Recognition of a response regulator receiver domain by a helical minibinder

An isoleucine in a surface loop of the target offers a partner two kinds of contact: a nonpolar side chain to lean on and a backbone group to hydrogen-bond with. Nearby runs a helix on which leucines mingle with serine, asparagine and arginine. The target is a response regulator receiver domain-containing protein from Bradyrhizobium, and the binder is a miniprotein of 93 residues.

Target sequence: MNKKALICVVDDDALLRNSLSNLLRAAGHEVACFESAESFLDSEESDRCDCVVSDIHMPGLSGIDLVERVAEMSDAPKVILITGHPEESWRERAMYSGTAGFLRKPIEAQSLLDIVQRSVDA

Starting binder sequence: SKKVLSEEELNYKFLHLLGIFLLGAKLKKEGKTKEDFKKILREQGMSEKEIEEIADAEYAEDFTPEKFFKRFSKELIEDQQKIMEKRRREFLQ

Computed backbone of the complex, before any changes:
């Protein structure tokens, strides 16, 4: 079963943000993009999205801060975090409520699509 | 003189090209026009020159995936090869 959903992409890097958006749209999802965790949290989409894909390291609020803020919501979206540091396993072990998993850099397109689809199908 | 792209930069550029290709394929299958495709690219902040080049290639009468990737990926492939050679040298030390 392949449920299609609203996916929010949060990343301060426009190239990666746009790349993920195009891949997810190609898979049939609706996508909204944000350059910061703050802009996502202030948006109407934060109340209705099914899944958030966010980089961990961003100016301002981090992806980890974002997970904490989203966890306070009554209908929290699933959150997928992008990590560039494989040796940061201690952060991964402290997984935040609502985190659906991690996507490691370098990002492989099928891995992105699979983890998002699993998260929205759950 | 040319700057060698980092592995992260190459990954992002490759994902960008792949994303554009797959989105274009989906839009064409849905019967969307070249102008619909351009609108999405424009919303992403792409320059009008880049938009015209990409959209013309995607909607070309003689389009094939091979022609599209060959046109836009050559520079990325060369930089990726340099990174892989560097990784191999470092591993073999």
């Amino acid at each position: 079963m392949n449920k299609k959903a609203l996916i929010c992409v949060v990343d301060d890097d426009a190239l990666l943000r746009n790349s993920l958006s195009n891949l997810l749209r190609a898979a049939g999802h609706e996508v909204a993009c944000f350059e910061s965790a703050e802009s996502f949290l202030d948006s109407e989409e934060s109340d209705r999205c099914d899944c958030v894909v966010s980089d961990i390291h961003m100016p301002g609020l981090s992806g980890i801060d974002l997970v904490e803020r989203v966890a306070e919501m009554s209908d929290a979206p699933k959150v997928i975090l992008i990590t560039g540091h494989p040796e940061e396993s201690w952060r991964e072990r402290a997984m935040y409520s609502g985190t659906a998993g991690f996507l490691r850099k370098p990002i492989e397109a099928q891995s992105l699509l699979d983890i998002v689809q699993r998260s929205v199908d759950a | 003189s040319k700057k060698v792209l980092s592995e992260e930069e190459l990954n992002y550029k490759f994902l960008h090209l792949l994303g554009i290709f797959l989105l274009g394929a989906k839009l064409k299958k849905e019967g969307k026009t070249k102008e619909d495709f351009k609108k999405i690219l424009r919303e992403q902040g792409m320059s009008e020159k880049e938009i015209e080049e990409i959209a013309d290639a995607e909607y070309a009468e003689d389009f094939t995936p091979e022609k599209f990737f060959k046109r836009f990926s050559k520079e990325l492939i060369e930089d990726q090869q340099k990174i892989m050679e560097k990784r191999r040298r470092e591993f073999l030390q």

All structures here are models, and all binding effects are predicted from them rather than measured.

The binder's first helix spans the site, from the target's Ile107 loop to the target helix bearing Asn18, Asn22 and Leu23, which the binder's second helix also reaches. Each mutant is made from, and compared with, the best design so far, called the incumbent. Substitutions always refer to the binder.

Mutant 1. Ile40→Val/Gln44→Arg alters the second helix, where Ile40 grazes target Asn22 and Arg25, and Gln44 hydrogen-bonds to target Asn18 and Asn22. Carrying both, the binder is predicted to bind far worse than the starting design. No reliable complex emerges. A long cation may be unwelcome near target Arg25, but this pair alone cannot assign the blame.

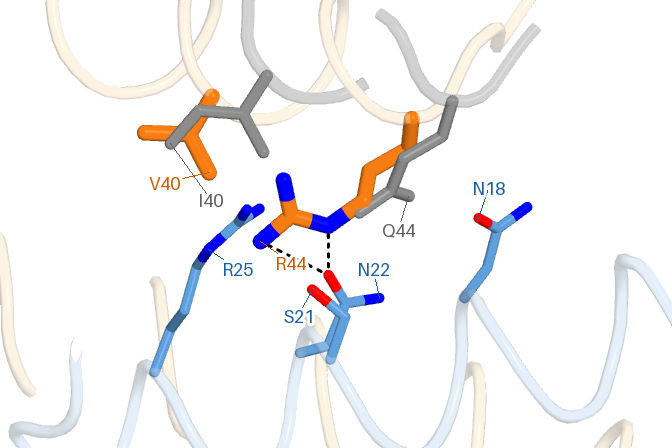
Ile40→Val/Gln44→Arg beside target Asn18, Asn22 and Arg25, with old side chains gray, new ones orange and target residues blue. The close-ups each come from a single predicted structure, whose polar contacts are dashed; only those that persist from model to model count as bonds in the text.

Mutant 2. Tyr12→Gln/Ile20→Leu alters the first helix. Tyr12 lies against target Asp13, Leu15 and Leu16 and hydrogen-bonds to Lys105 and Ser19, while Ile20 only brushes target Asn22. In short, binding is likely better in the model, and this mutant becomes the incumbent. Gln12 hydrogen-bonds to target Asp13, Leu20 remains marginal, and binder Leu15 gains contact with target Ser19 and Leu23. Removing the bulky ring may let the helix settle, although neither substitution is tested alone.

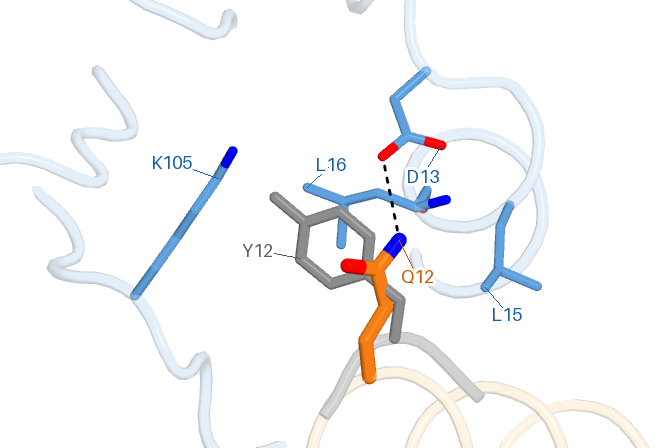
Tyr12→Gln with target Asp13, Leu15, Leu16 and Lys105.

Mutant 3. Leu15→Arg/Leu23→Tyr replaces two leucines of the first helix. Binder Leu15 sits among target Ser19, Leu23, Ile107 and Ala109, and binder Leu23 rests on target Asn22. Predicted binding is greatly diminished. The binder can no longer be placed with confidence. Forcing a charge into a largely nonpolar patch is a plausible cause, though the tyrosine may contribute.

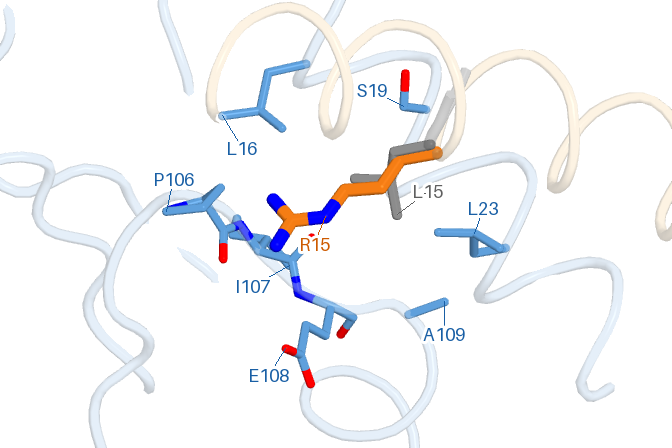
Leu15→Arg, laid onto the earlier design's pose, with target Ser19, Leu23, Ile107 and Ala109.

Mutant 4. Val4→Asn changes a loop residue that makes no lasting contact with the target. The substitution seems not to matter for modelled binding and is not retained. Asparagine likewise stays clear of the target, which probably explains the indifference.

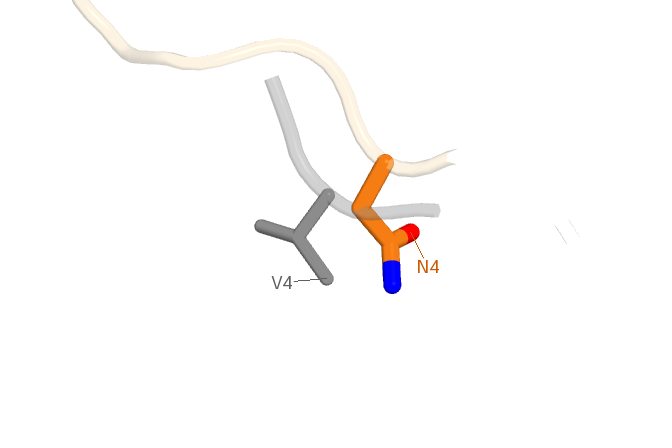
Val4→Asn, with no target residue near enough to draw.

Mutant 5. Arg88→Met removes a charge from the fifth helix, at a position with no persistent target contact. With methionine here, the binder is predicted to bind far better, and it becomes the incumbent. Met88 does not engage the target either. Elsewhere, Gln12 gains contact with target Leu16 and a hydrogen bond to Ser19, and binder Leu23 reaches target Arg25, while binder Leu15 loses target Ser19 and Leu23. The effect appears indirect, and these mixed changes do not explain its size.

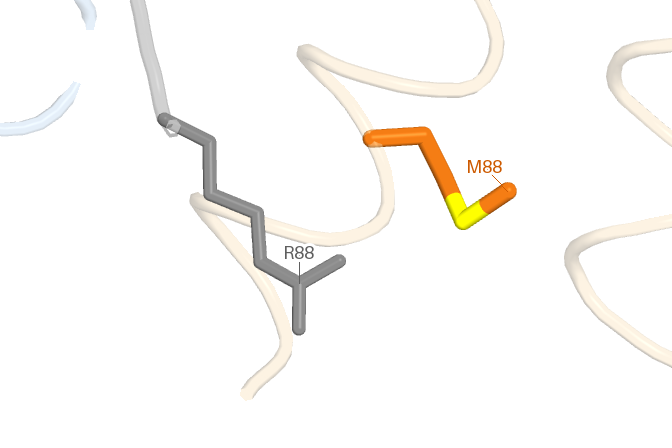
Arg88→Met, with the old binder laid onto the new pose and no target residue in range.

Mutant 6. Lys26→Gln/Gln44→Ala changes a first-helix lysine resting on target Ala26 and the glutamine bonded to target Asn18 and Asn22. The forecast is much worse binding. Gln26 now only skims Ala26, and Ala44 only skims Asn18, with both hydrogen bonds gone. A methyl group cannot replace an amide as a polar partner, but either substitution could contribute to the loss.

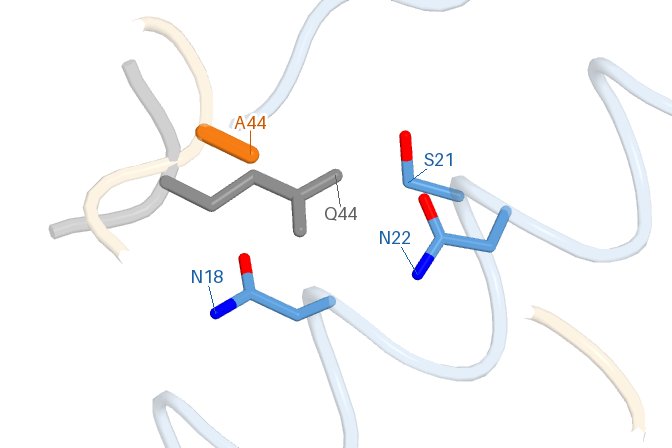
Gln44→Ala with target Asn18, Ser21 and Asn22.

Mutant 7. Gln44→Glu exchanges the amide that bonds to target Asn22 for a carboxylate of similar shape. Computed binding is preserved, and the incumbent stands. Glu44 still lies against target Asn18, bonds to it through the binder backbone, and keeps the bond to Asn22. Both side chains can accept a hydrogen bond from asparagine at the same reach, which probably makes them interchangeable.

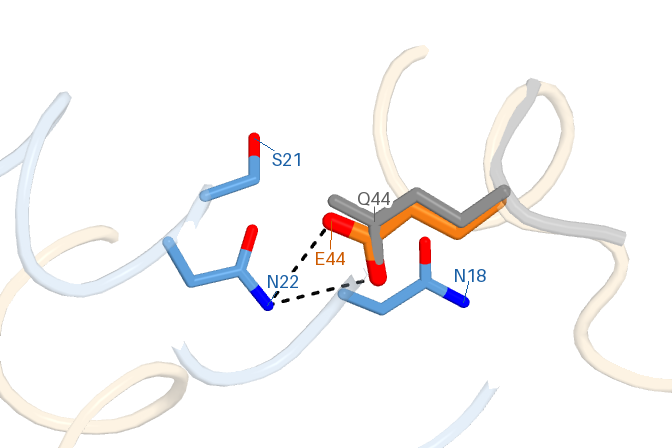
Gln44→Glu with target Asn18, Ser21 and Asn22.

Mutant 8. Gln44→Ile presents a branched hydrocarbon to the same two target asparagines. This appears to hurt predicted binding. Ile44 keeps contact with Asn18 but forms neither hydrogen bond, and a new contact between binder Leu23 and target Ala26 does not compensate. Nonpolar packing seems a poor substitute for polar pairing here.

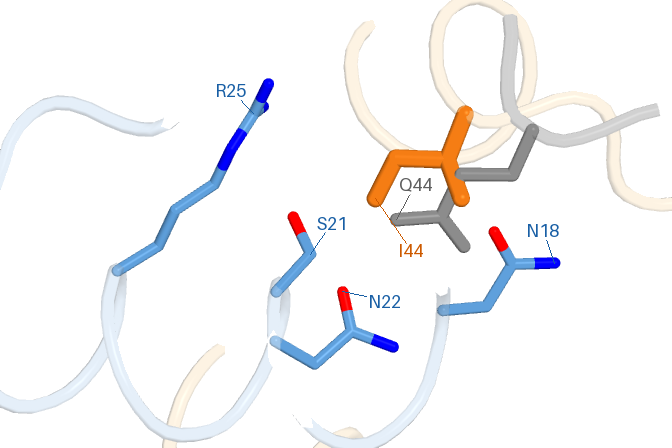
Gln44→Ile with target Asn18, Ser21, Asn22 and Arg25.

Mutant 9. His16→Trp enlarges a first-helix ring that leans on target Leu15. Carrying tryptophan, the binder is expected to bind like the incumbent, which is kept. Trp16 meets the same leucine, and binder Leu15 regains target Ser19 and Leu23. Either ring apparently covers this spot adequately.

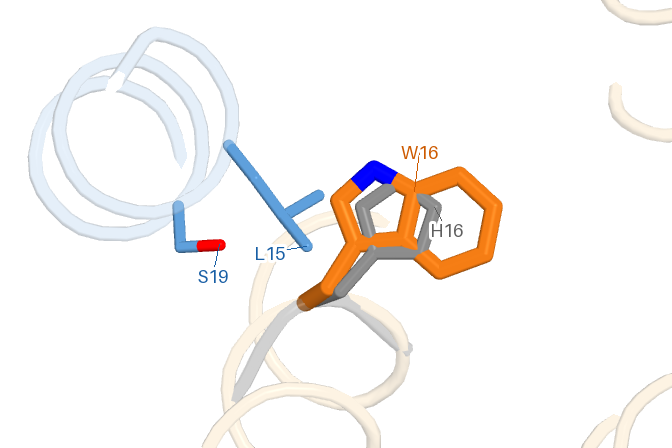
His16→Trp with target Leu15 and Ser19.

Mutant 10. Leu15→Glu/Lys26→Arg replaces the leucine touching target Ile107 and Ala109 and the lysine touching target Ala26. The computed verdict is far worse binding. Glu15 lies against target Ile107 and Glu108, binder Asn11 loses its bond to the Ile107 backbone, and Gln12 leaves target Leu15 and Leu16. Arg26 gains a bond to the Ala26 backbone. Suspicion therefore falls on the glutamate, which brings a negative charge against a nonpolar side chain and another acid.

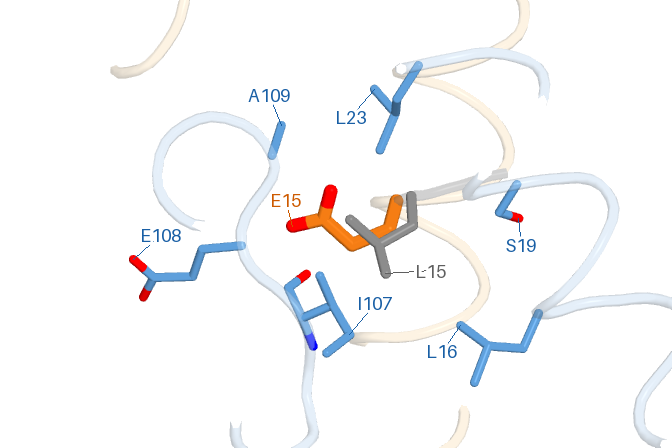
Leu15→Glu with target Leu23, Ile107, Glu108 and Ala109.

Mutant 11. Gln12→Met replaces a side chain that touches target Leu15 and Leu16 and hydrogen-bonds to Ser19. Predicted binding is maintained, and glutamine stays. Methionine keeps both leucine contacts without the hydrogen bond, suggesting that the bond is dispensable or is offset by packing, as binder Leu15 again reaches target Ser19 and Leu23.

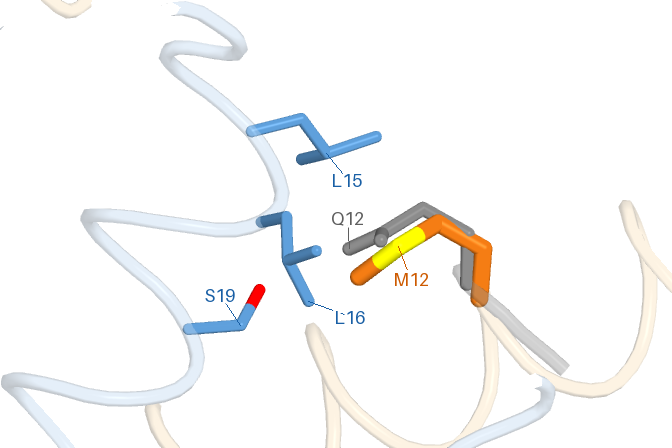
Gln12→Met with target Leu15, Leu16 and Ser19.

Mutant 12. Ile40→Val, now alone, shortens a side chain that rests on target Arg25 in the incumbent. It seems to make no difference to modelled binding and is not adopted. Valine scarcely reaches Arg25, so that contact probably contributes little. This points to Gln44→Arg as the liability in mutant 1, although the background has since changed.

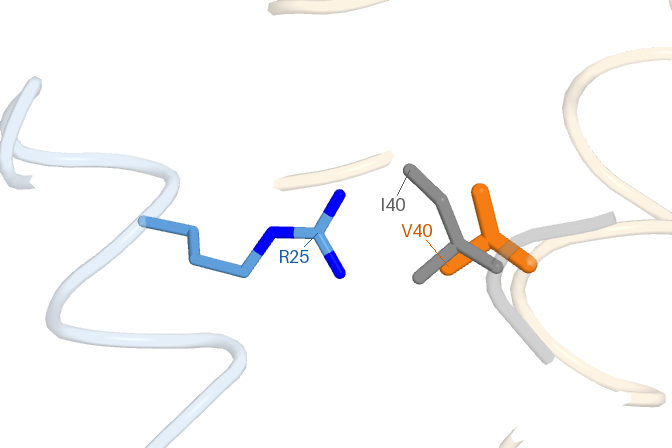
Ile40→Val beside target Arg25.

Mutant 13. Ile40→Thr places a hydroxyl group at the same contact with target Arg25. With threonine, the binder is predicted to match the incumbent, which remains in place. The contact becomes faint, as with valine, and the position appears peripheral enough to tolerate some polarity.

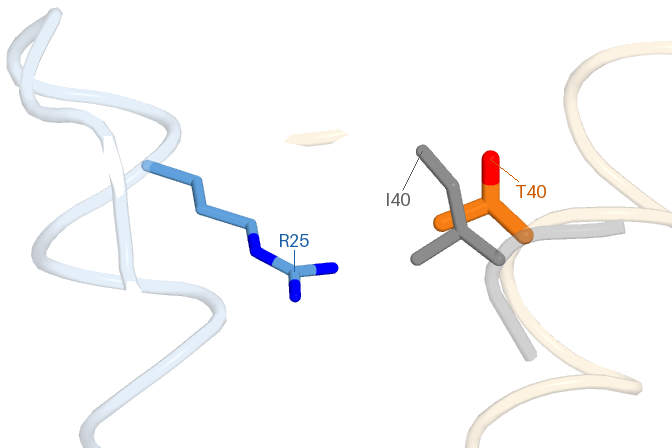
Ile40→Thr beside target Arg25.

Mutant 14. Gly19→Leu adds a side chain where the first helix lightly touches target Asn22 and Leu23. In brief, much poorer binding is expected. The model finds no dependable arrangement of the two proteins. Glycine probably allows the helices to approach closely, and leucine would prop them apart. Sparse contacts need not mean spare room.

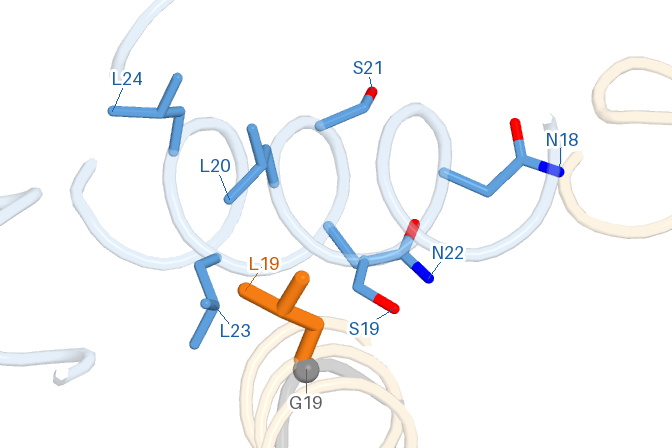
Gly19→Leu, laid onto the earlier design's pose, with target residues Asn18 through Leu24.

Mutant 15. Leu20→Ile/Phe91→Gly restores isoleucine at a position grazing target Asn22 and deletes a fifth-helix ring lying on target Ala109 and Gln110. Computed binding is sharply reduced. Ile20 touches as lightly as leucine did, Gly91 makes no lasting contact, and Gln12 loses target Leu16 and Ser19. Loss of the ring is the likelier cause, perhaps compounded by glycine loosening the helix, but the substitutions are not separated.

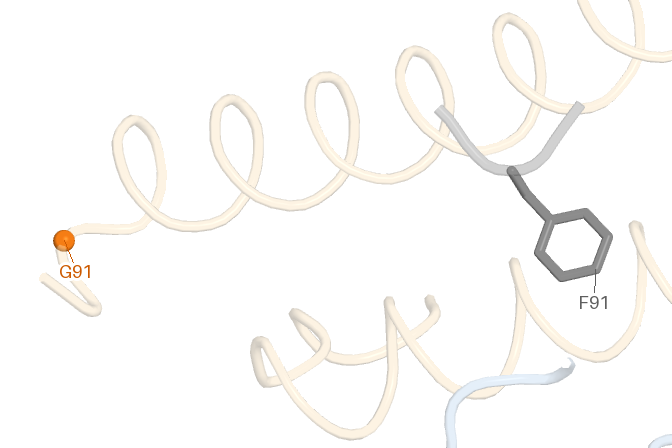
Phe91→Gly, with the old binder laid onto the new pose and no target residue close enough to show.

Mutant 16. Gln12→Leu/Leu15→Gln swaps two binder residues, the first touching target Leu15, Leu16 and Ser19, the second target Ile107 and Ala109. The swap looks very damaging to predicted binding. Leu12 keeps both leucine contacts, but Gln15 leaves its predecessor's partners for target Leu23. Binder Asn11 loses its bond to target Ile107, binder Leu18 loses target Leu23, and Phe91 loses target Ala109. Since position 12 tolerates methionine, polarity at position 15 is the more probable cause.

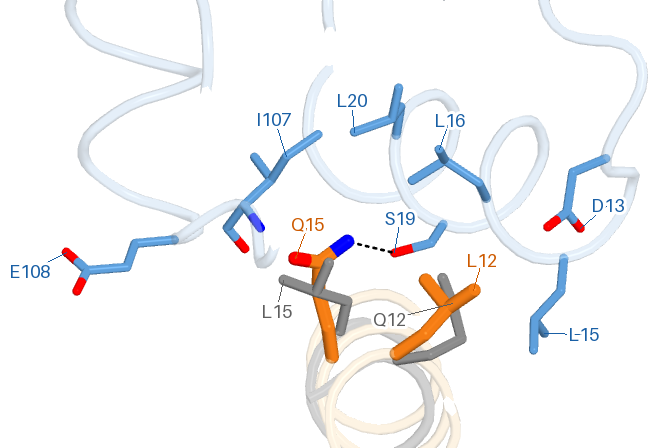
Gln12→Leu/Leu15→Gln with target Leu15, Leu16, Ser19 and Ile107.

Mutant 17. Gln12→His/Lys26→Arg changes the glutamine on target Leu15, Leu16 and Ser19 and the lysine on target Ala26. Bearing both, the binder is predicted to bind about as well as the incumbent, and neither is kept. His12 retains only Leu16, Arg26 bonds to the Ala26 backbone, and binder Glu8 forms a salt bridge with target Lys105. Gains and losses may cancel. The tolerance of Arg26 here strengthens the case against Glu15 in mutant 10.

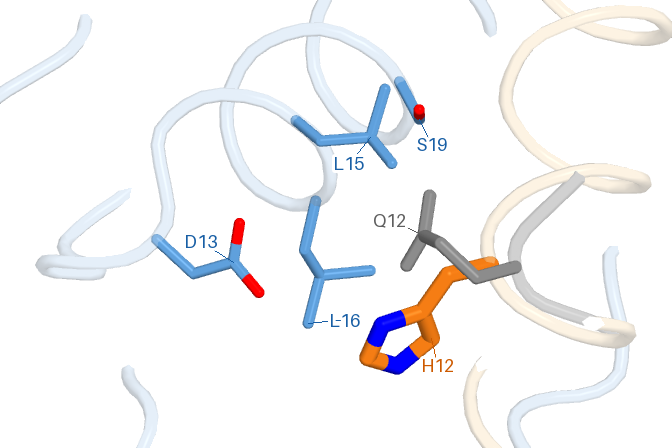
Gln12→His with target Asp13, Leu15, Leu16 and Ser19.

The best design overall is mutant 5, which carries Tyr12→Gln/Ile20→Leu/Arg88→Met. Its interface is modelled with confidence, and it is predicted to bind far better than the starting binder.

Final binder sequence: SKKVLSEEELNQKFLHLLGLFLLGAKLKKEGKTKEDFKKILREQGMSEKEIEEIADAEYAEDFTPEKFFKRFSKELIEDQQKIMEKRMREFLQ

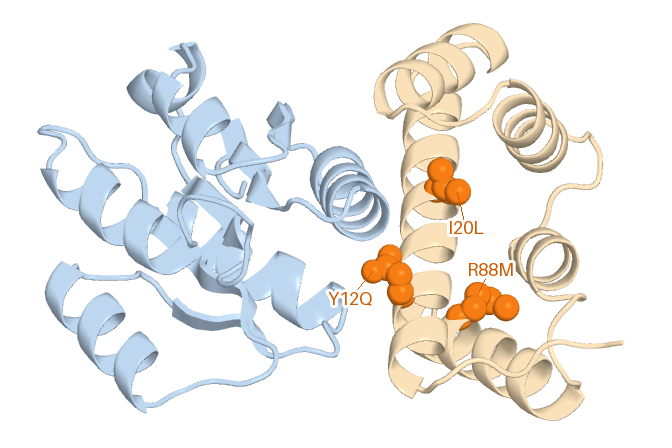
The final complex, with the target pale blue, the binder pale orange and the side chains that differ from the start as orange spheres.

The predictions favor a binder whose first helix sets a nonpolar Leu15 against target Ile107 and Ala109, with Asn11 bonding to the Ile107 backbone and Gly19 leaving room for the target helix. They favor a hydrogen-bond acceptor, glutamine or glutamate, at binder position 44 opposite target Asn18 and Asn22, and probably a large nonpolar residue such as Phe91 over target Ala109 and Gln110. Methionine is strongly preferred to arginine at binder position 88, despite lying outside the contact surface.

Binder positions 12, 16 and 40 are more permissive: glutamine, methionine or apparently histidine serves at 12, histidine or tryptophan at 16, and isoleucine, valine or threonine at 40. The models disfavor leucine at 19 and isoleucine at 44. On the less direct evidence of paired substitutions, they also argue against charged or polar residues at 15, alanine or arginine at 44, and glycine at 91.